Biochemist: Our starting design is an 88-residue minibinder against an Antitoxin Xre/MbcA/ParS-like toxin-binding domain-containing protein from Oxalobacteraceae.

Target: MLVRESDTMPVFDRDFDSFLVFLNGETRRPAISPRSFARAFNFDLQSLAAAARVHRNTITRAPESESVQRYLRESVRVVRAAADVSHSIEKAIYWYRNHPIPTFDYKTGQQLISEGRTDDVVKYLQSLRQGFSG

Starting design: HMLSPEYKEKLKIRDELIDEVTKAAKEVLELKKKPENEKKGFDLFMRVLDLVSSMNNFDEPEIDEVIKESKKELDYIKKEIEKIKKSN

Computed backbone of the complex, before any changes:
């Protein structure tokens, strides 16, 4: 289904502060809104629940729970590391979702985060930034 | 399901800590606006998100430990904020 949004998504480019503000959305507390996250990362809520390994009801009824928030935070850490390499938040998100990484059996950043391997992905991206690329 | 008065009082303490963490988060976001602080500010903001999440996810017997550890983590975040302010 093509959803026509009269307002386009903001272009963040390298502005990580605006990106974090967008992700916080309308929440009163320091947390990531799953709805804002889904919009920015091109998830529907069912796909987000699957990636985070939670039930969809957890996202709607307990969006600030640790199980939901952990996945969202770890995704932001990877996107930050990828954006430091690509110099574009939008390119970093695309990479996170779609780029199979040869040294990790061609899994994407998203898949590795779902498996609890966020630190491995961040370390890999940091090694690329330091000028070594394999 | 009725909560004991003692537990309700501890939940109020937890909520007050969340309010303090929220204030610290605003300071971190202001610090991040300066380019020299951006990396350290990002790291501190991620710690803030982790701290708030932990204060919303625990079983009733854990609340004393959660409050103790949350105060410790908040103190660390506040000290790091002050270090950044003094180094600039």
């Amino acid at each position: 289904m093509l959803v026509r949004e009269s307002d386009t998504m903001p272009v963040f480019d390298r502005d990580f502060d605006s990106f974090l503000v967008f992700l916080n959305g309308e929440t009163r507390r320091p947390a990531i809104s799953p709805r804002s996250f889904a919009r920015a990362f091109n998830f529907d809520l069912q796909s987000l629940a699957a990636a985070a390994r939670v039930h969809r009801n957890t996202i709607t009824r307990a969006p600030e729970s640790e199980s939901v928030q952990r996945y969202l935070r770890e995704s932001v850490r990877v996107v930050r590391a990828a954006a430091d390499v690509s110099h574009s938040i939008e390119k970093a998100i695309y990479w996170y979702r779609n780029h199979p990484i040869p040294t990790f059996d061609y899994k994407t950043g998203q898949q590795l985060i779902s498996e609890g391997r966020t630190d491995d992905v961040v370390k890999y991206l940091q090694s690329l930034r330091q000028g070594f690329s394999g | 399901h009725m909560l004991s008065p003692e537990y309700k009082e501890k939940l109020k303490i937890r909520d007050e800590l969340i309010d303090e963490v929220t204030k610290a988060a605003k300071e971190v976001l202001e610090l991040k606006k300066k380019p020299e602080n951006e990396k350290k500010g990002f790291d501190l903001f991620m710690r803030v998100l982790d701290l708030v999440s932990s204060m919303n996810n625990f079983d009733e017997p854990e609340i004393d430990e959660v409050i103790k550890e949350s105060k410790k983590e908040l103190d660390y975040i506040k000290k790091e904020i002050e270090k950044i302010k003094k180094s600039n």

How does it sit?

Structural biologist: These structures and binding effects are all predictions, and experiments might disagree. Two binder helices meet the target. The first places I18, T22 and A25 against the target's R29–P30 loop and pairs K32 with target D17. The second lays F42, F45 and M46 across the target's helices, around L20, V76 and R77, while binder L49 reaches target P30, A31 and I32.

Biochemist: Each step builds on the best so far, the working design. Consider M46E. Does it raise, lower or preserve binding?

Structural biologist: It lowers predicted binding sharply. Methionine lies against target R73 and R77, whereas the glutamate variant has no reliable placement. Despite their charge, these arginines may offer mainly their hydrocarbon stems here.

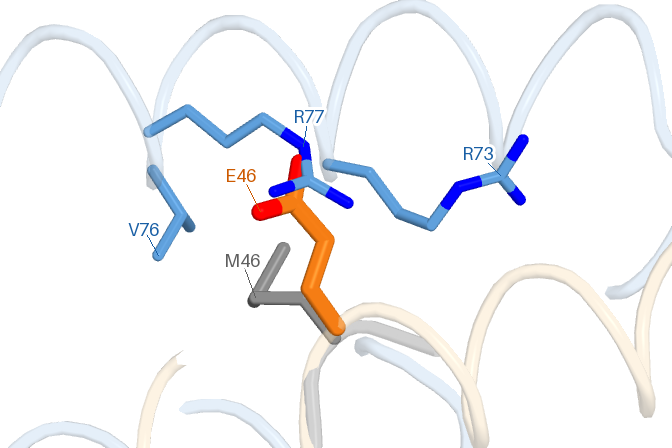
M46E overlaid on the earlier pose near target R73, V76 and R77, with the old side chain gray, the new orange and target residues blue. Only one of the repeated predictions is pictured each time, with dashes for its possible hydrogen bonds; a bond that most other predictions lack is treated as absent in the text.

Biochemist: How does F45Y compare with the working design in affinity?

Structural biologist: It is predicted to be far stronger, and becomes the working design. Both rings rest on target L20, and binder M46 loses contact with target R73. A hydroxyl could suit a partly exposed site, but the contacts don't explain the gain.

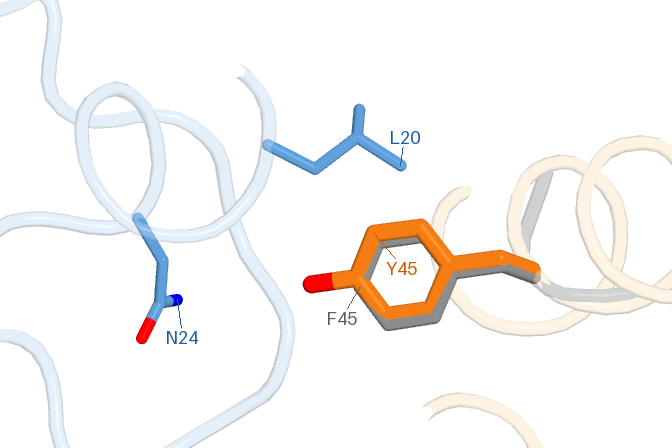
F45Y beside target L20 and N24.

Biochemist: Is binding lost with Y45M?

Structural biologist: Yes, modelled binding declines steeply. Methionine only grazes target L20, suggesting that a flexible chain cannot replace the ring's broad face.

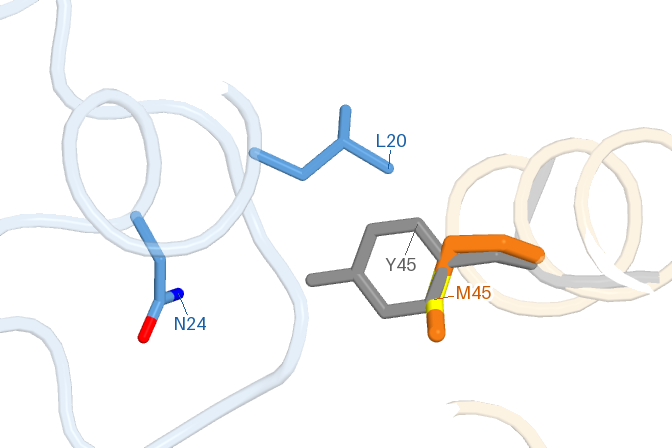
Y45M beside target L20 and N24.

Biochemist: Would I regret ordering N56W?

Structural biologist: Not really; expected binding is about unchanged, and N56 stays. At the second helix's end, asparagine just brushes target R29 and E64. Tryptophan leans on R29, but binder D15 loses its salt bridge to that arginine, so gains and losses may cancel.

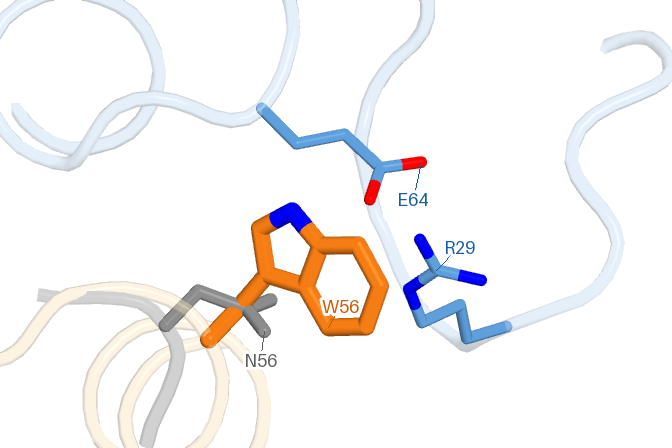
N56W with target R29 and E64.

Biochemist: True or false: T22S would outperform the working design.

Structural biologist: False, they roughly tie in predicted binding, so we keep T22. Serine also sits against target P30, which suggests threonine's methyl group adds little.

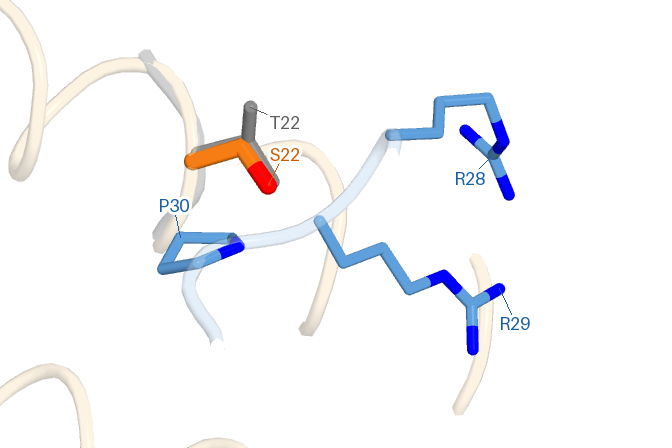
T22S beside target R28, R29 and P30.

Biochemist: Take T22E. Does binding rise, fall or hold?

Structural biologist: It is predicted to fall. Glutamate keeps the target P30 contact and adds a salt bridge to R29, but binder S53 loses its packing against target E66 and its hydrogen bond to R73. The new charge pair may not repay those shifts.

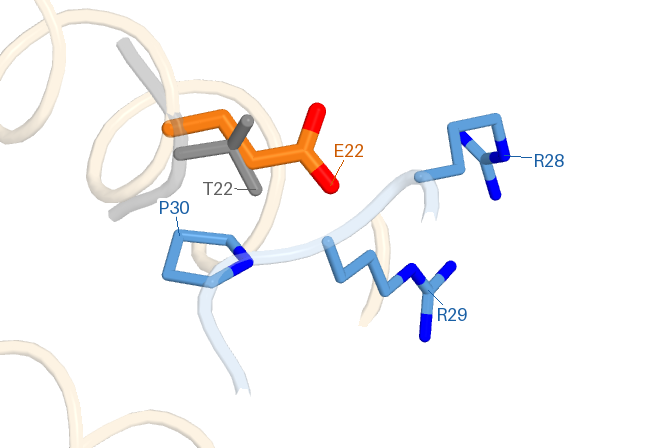
T22E beside target R28, R29 and P30.

Biochemist: How does L49V measure up?

Structural biologist: Its computed affinity falls far short. Leucine, midway along the second helix, spans target P30, A31 and I32, while valine reaches only P30. The shorter side chain probably leaves a gap against this nonpolar stretch.

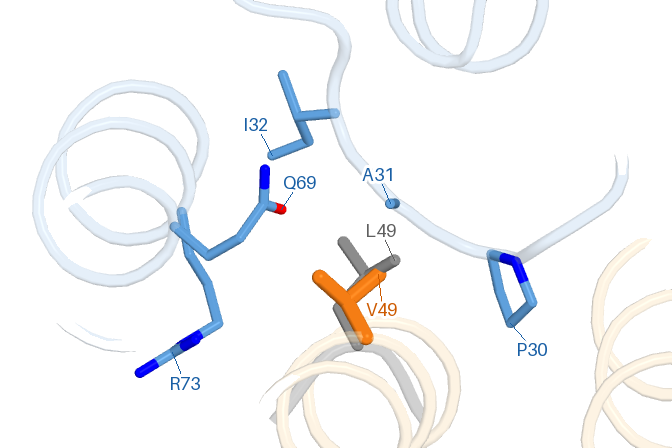
L49V among target P30, A31, I32, Q69 and R73.

Biochemist: Does F42M cost us binding?

Structural biologist: Yes, a great deal in the prediction. Phenylalanine nestles among target F16, V76 and R80. Methionine keeps F16 and R80 but trades V76 for L20. Hydrophobicity alone seems insufficient without the ring's shape.

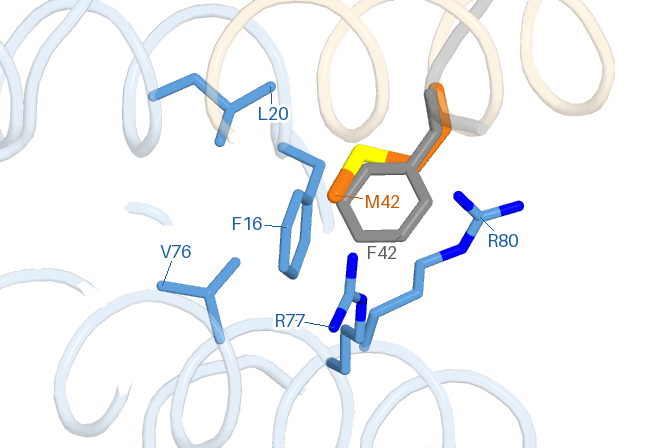
F42M among target F16, L20, V76, R77 and R80.

Biochemist: Is S53F an order I'd regret?

Structural biologist: Probably; predicted binding gets much worse. This serine, late in the second helix, hydrogen-bonds to target E66 and R73. Phenylalanine presses against target S65, E66, Q69 and R73, likely covering polar groups without giving them hydrogen-bond partners.

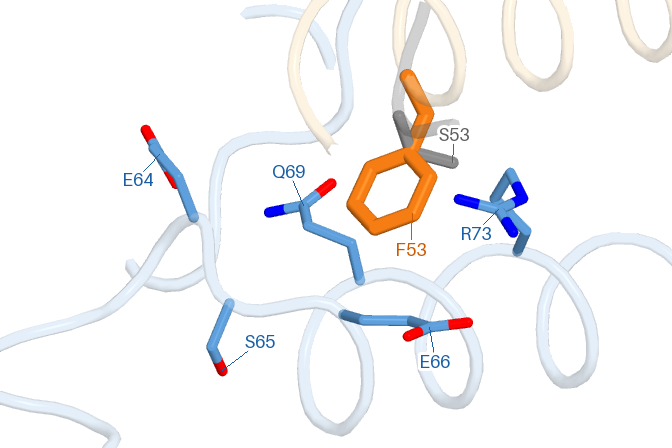
S53F near target E64, S65, E66, Q69 and R73.

Biochemist: True or false: M46Q would bind better than the working design.

Structural biologist: False, it is expected to underperform badly. Methionine now touches target V76 and R77, and glutamine retains only R77. The two are similar in length, so the polar amide probably suits this patch poorly.

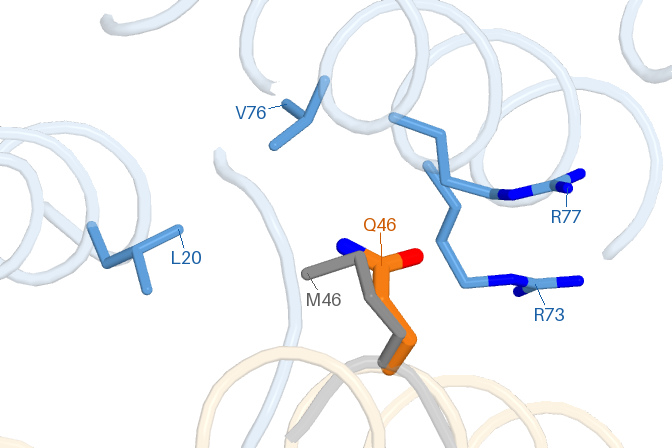
M46Q among target L20, R73, V76 and R77.

Biochemist: Does T22V raise, lower or preserve binding?

Structural biologist: It lowers modelled binding. Valine still meets target P30, but binder S53 loses the same contacts as with T22E. Since serine is tolerated, a small side chain bearing a hydroxyl may fit best.

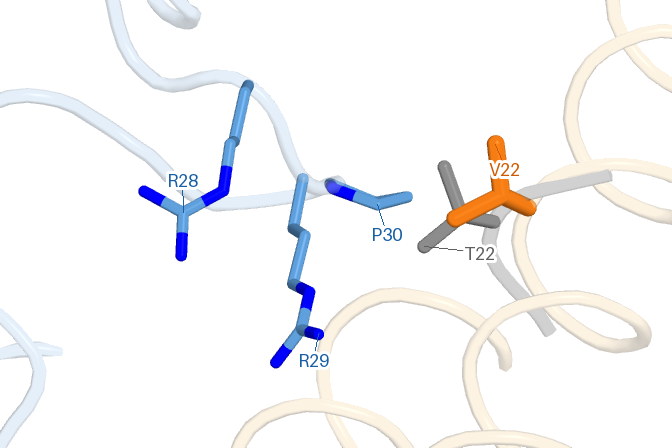
T22V beside target R28, R29 and P30.

Biochemist: Where does I18K stand against the working design?

Structural biologist: It comes out ahead in predicted affinity and is carried forward. Like isoleucine, lysine lies along target R29, though it brings a like charge close. That arginine's salt bridge moves from binder D15 to D19, and binder N56 gains a hydrogen bond to the backbone of target E64. These rearrangements may outweigh the repulsion.

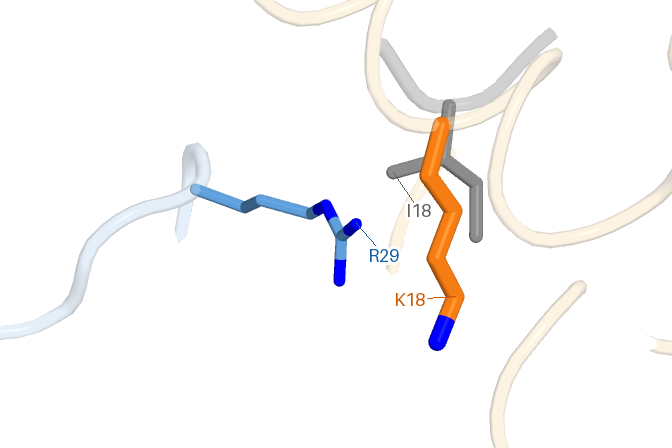
I18K beside target R29.

Biochemist: Is binding lost with E38Q?

Structural biologist: Yes, computed binding declines. Early in the second helix, glutamate forms a salt bridge with target R80, which glutamine scarcely reaches. Binder Y45 also slips off target L20. The bridge seems worth the glutamate's proximity to the negative target D17.

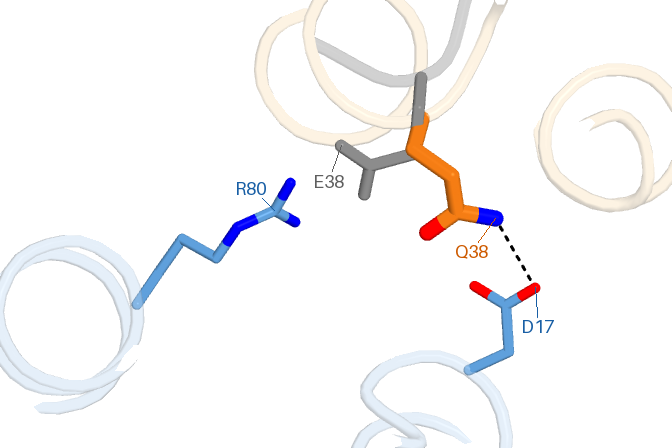
E38Q with target D17 and R80.

Biochemist: Would I be sorry to order M46D?

Structural biologist: Probably; predicted binding is far worse. Methionine's packing against target V76 and R77 gives way to a complex with no dependable arrangement. As with glutamate and glutamine, polarity looks unwelcome here.

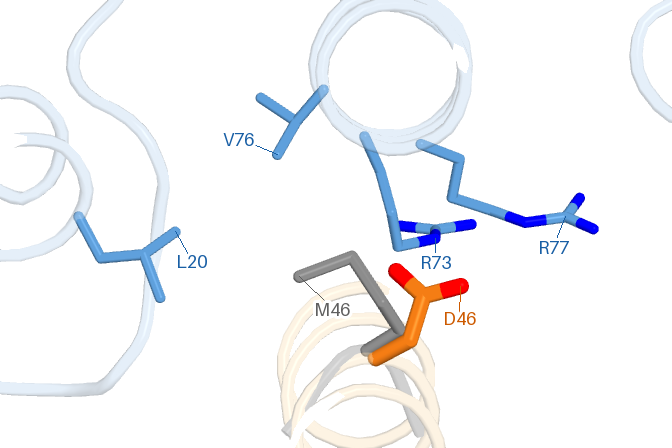
M46D overlaid on the earlier pose near target L20, R73, V76 and R77.

Biochemist: True or false: K32M would beat the working design.

Structural biologist: True, it is predicted to bind better, and we keep it. Lysine's salt bridge to target D17 is replaced by methionine packing against F16, D17 and L20. Nearby on the first helix, binder L29 settles onto target D17, L20 and V21. A wider nonpolar contact apparently outweighs the charge pair.

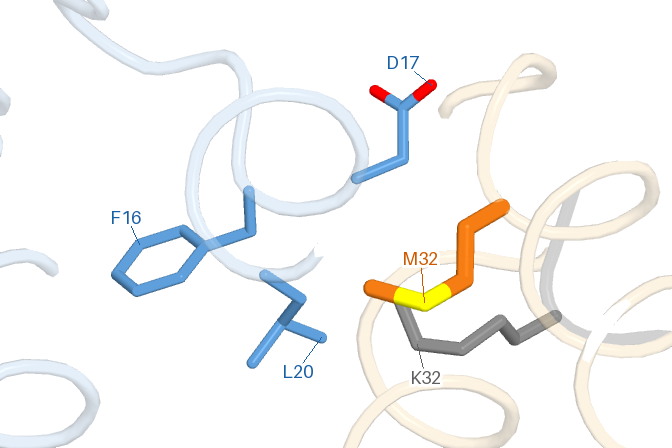
K32M beside target F16, D17 and L20.

Biochemist: Consider F42W. Is binding stronger, weaker or preserved?

Structural biologist: Roughly preserved in the model, so F42 remains. Tryptophan keeps phenylalanine's contacts with target F16, L20, V76 and R80 and adds target F19. The site seems to accept a larger aromatic without rewarding it.

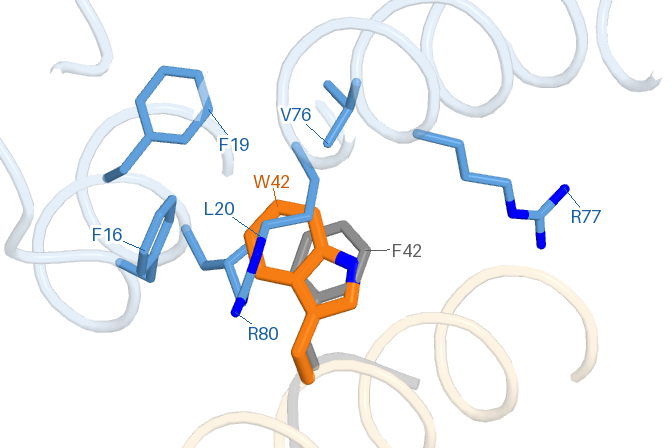
F42W among target F16, F19, L20, V76, R77 and R80.

Biochemist: How does N56Y compare?

Structural biologist: It closely matches the working design's predicted affinity and isn't adopted. Tyrosine exchanges a hydrogen bond to target E64 for contact with target R29, while binder D19 loses its salt bridges to target R28 and R29. As with tryptophan here, it looks like an even trade.

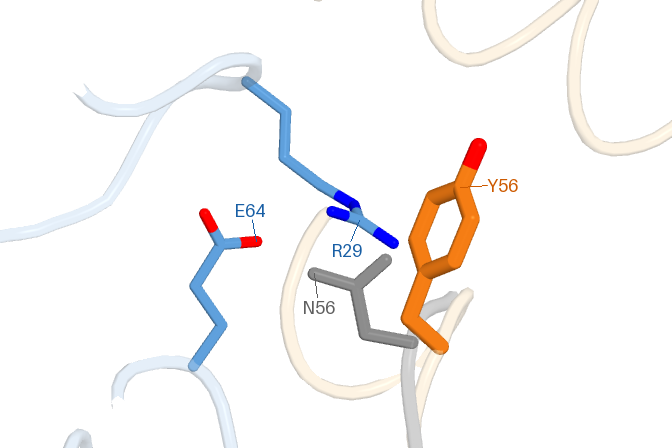
N56Y with target R29 and E64.

Biochemist: Do we lose binding with D19A?

Structural biologist: Yes, it is expected to weaken. From the first helix, aspartate pairs with target R28 and R29, whereas alanine makes no lasting contact. Binder K39 also loses its salt bridge to target D84. Those missing charge pairs plausibly explain the decline.

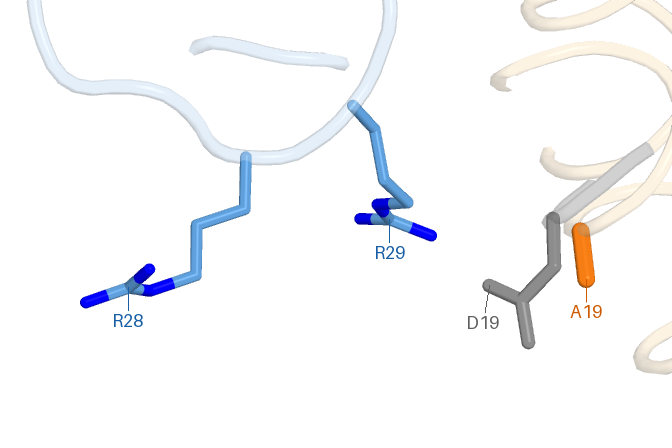
D19A near target R28 and R29.

Biochemist: Is Y45L a substitution I'd regret?

Structural biologist: Probably; modelled binding gets far worse. Tyrosine rests on target L20, but the leucine variant cannot be placed with confidence. Together with methionine and phenylalanine, that suggests both ring and hydroxyl matter.

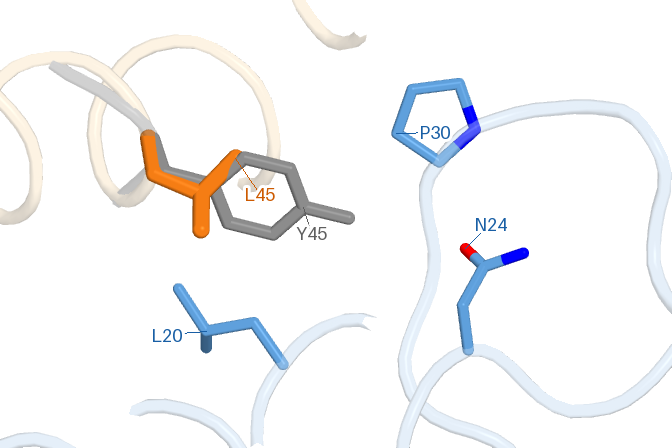
Y45L overlaid on the earlier pose near target L20, N24 and P30.

Biochemist: Which design comes out best?

Structural biologist: The one carrying F45Y, I18K and K32M. It is predicted to bind far better than the start, with a confidently modelled interface.

Final design: HMLSPEYKEKLKIRDELKDEVTKAAKEVLELMKKPENEKKGFDLYMRVLDLVSSMNNFDEPEIDEVIKESKKELDYIKKEIEKIKKSN

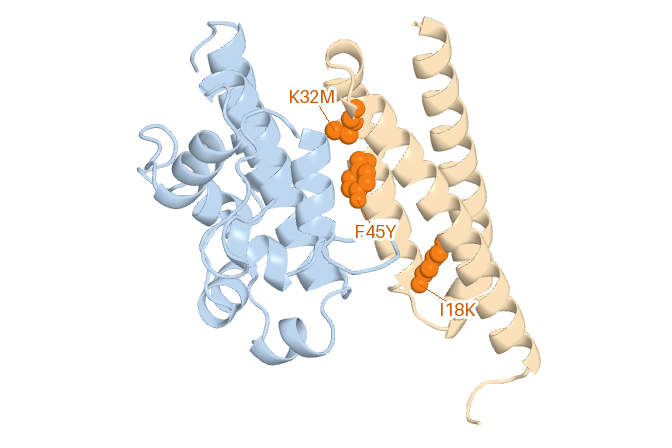
The final complex, with the target pale blue, the binder pale orange and the substituted side chains K18, M32 and Y45 as orange spheres.

Biochemist: What does this target want from a binder?

Structural biologist: The predictions favor a largely nonpolar core over target F16, L20 and V76: phenylalanine or tryptophan at binder position 42, tyrosine at 45, and methionines at 32 and 46. Against the target's P30 loop, they favor leucine at 49 and threonine or serine at 22.

Around that core, they favor polar partners: binder D19 for target R28 and R29, binder E38 for target R80, and binder S53 for target E66. Lysine is preferred to isoleucine at 18, while aromatics at 56 bring no clear benefit.

They argue against acids or glutamine at 46, losing the ring at 42 or 45, shortening 49, a bulky ring at 53, glutamate or valine at 22, and removing the negative charge at 19 or 38. Nearby target arginines are not reason enough to add an acid: in these models, acids help at 19 and 38 but hurt at 22 and 46.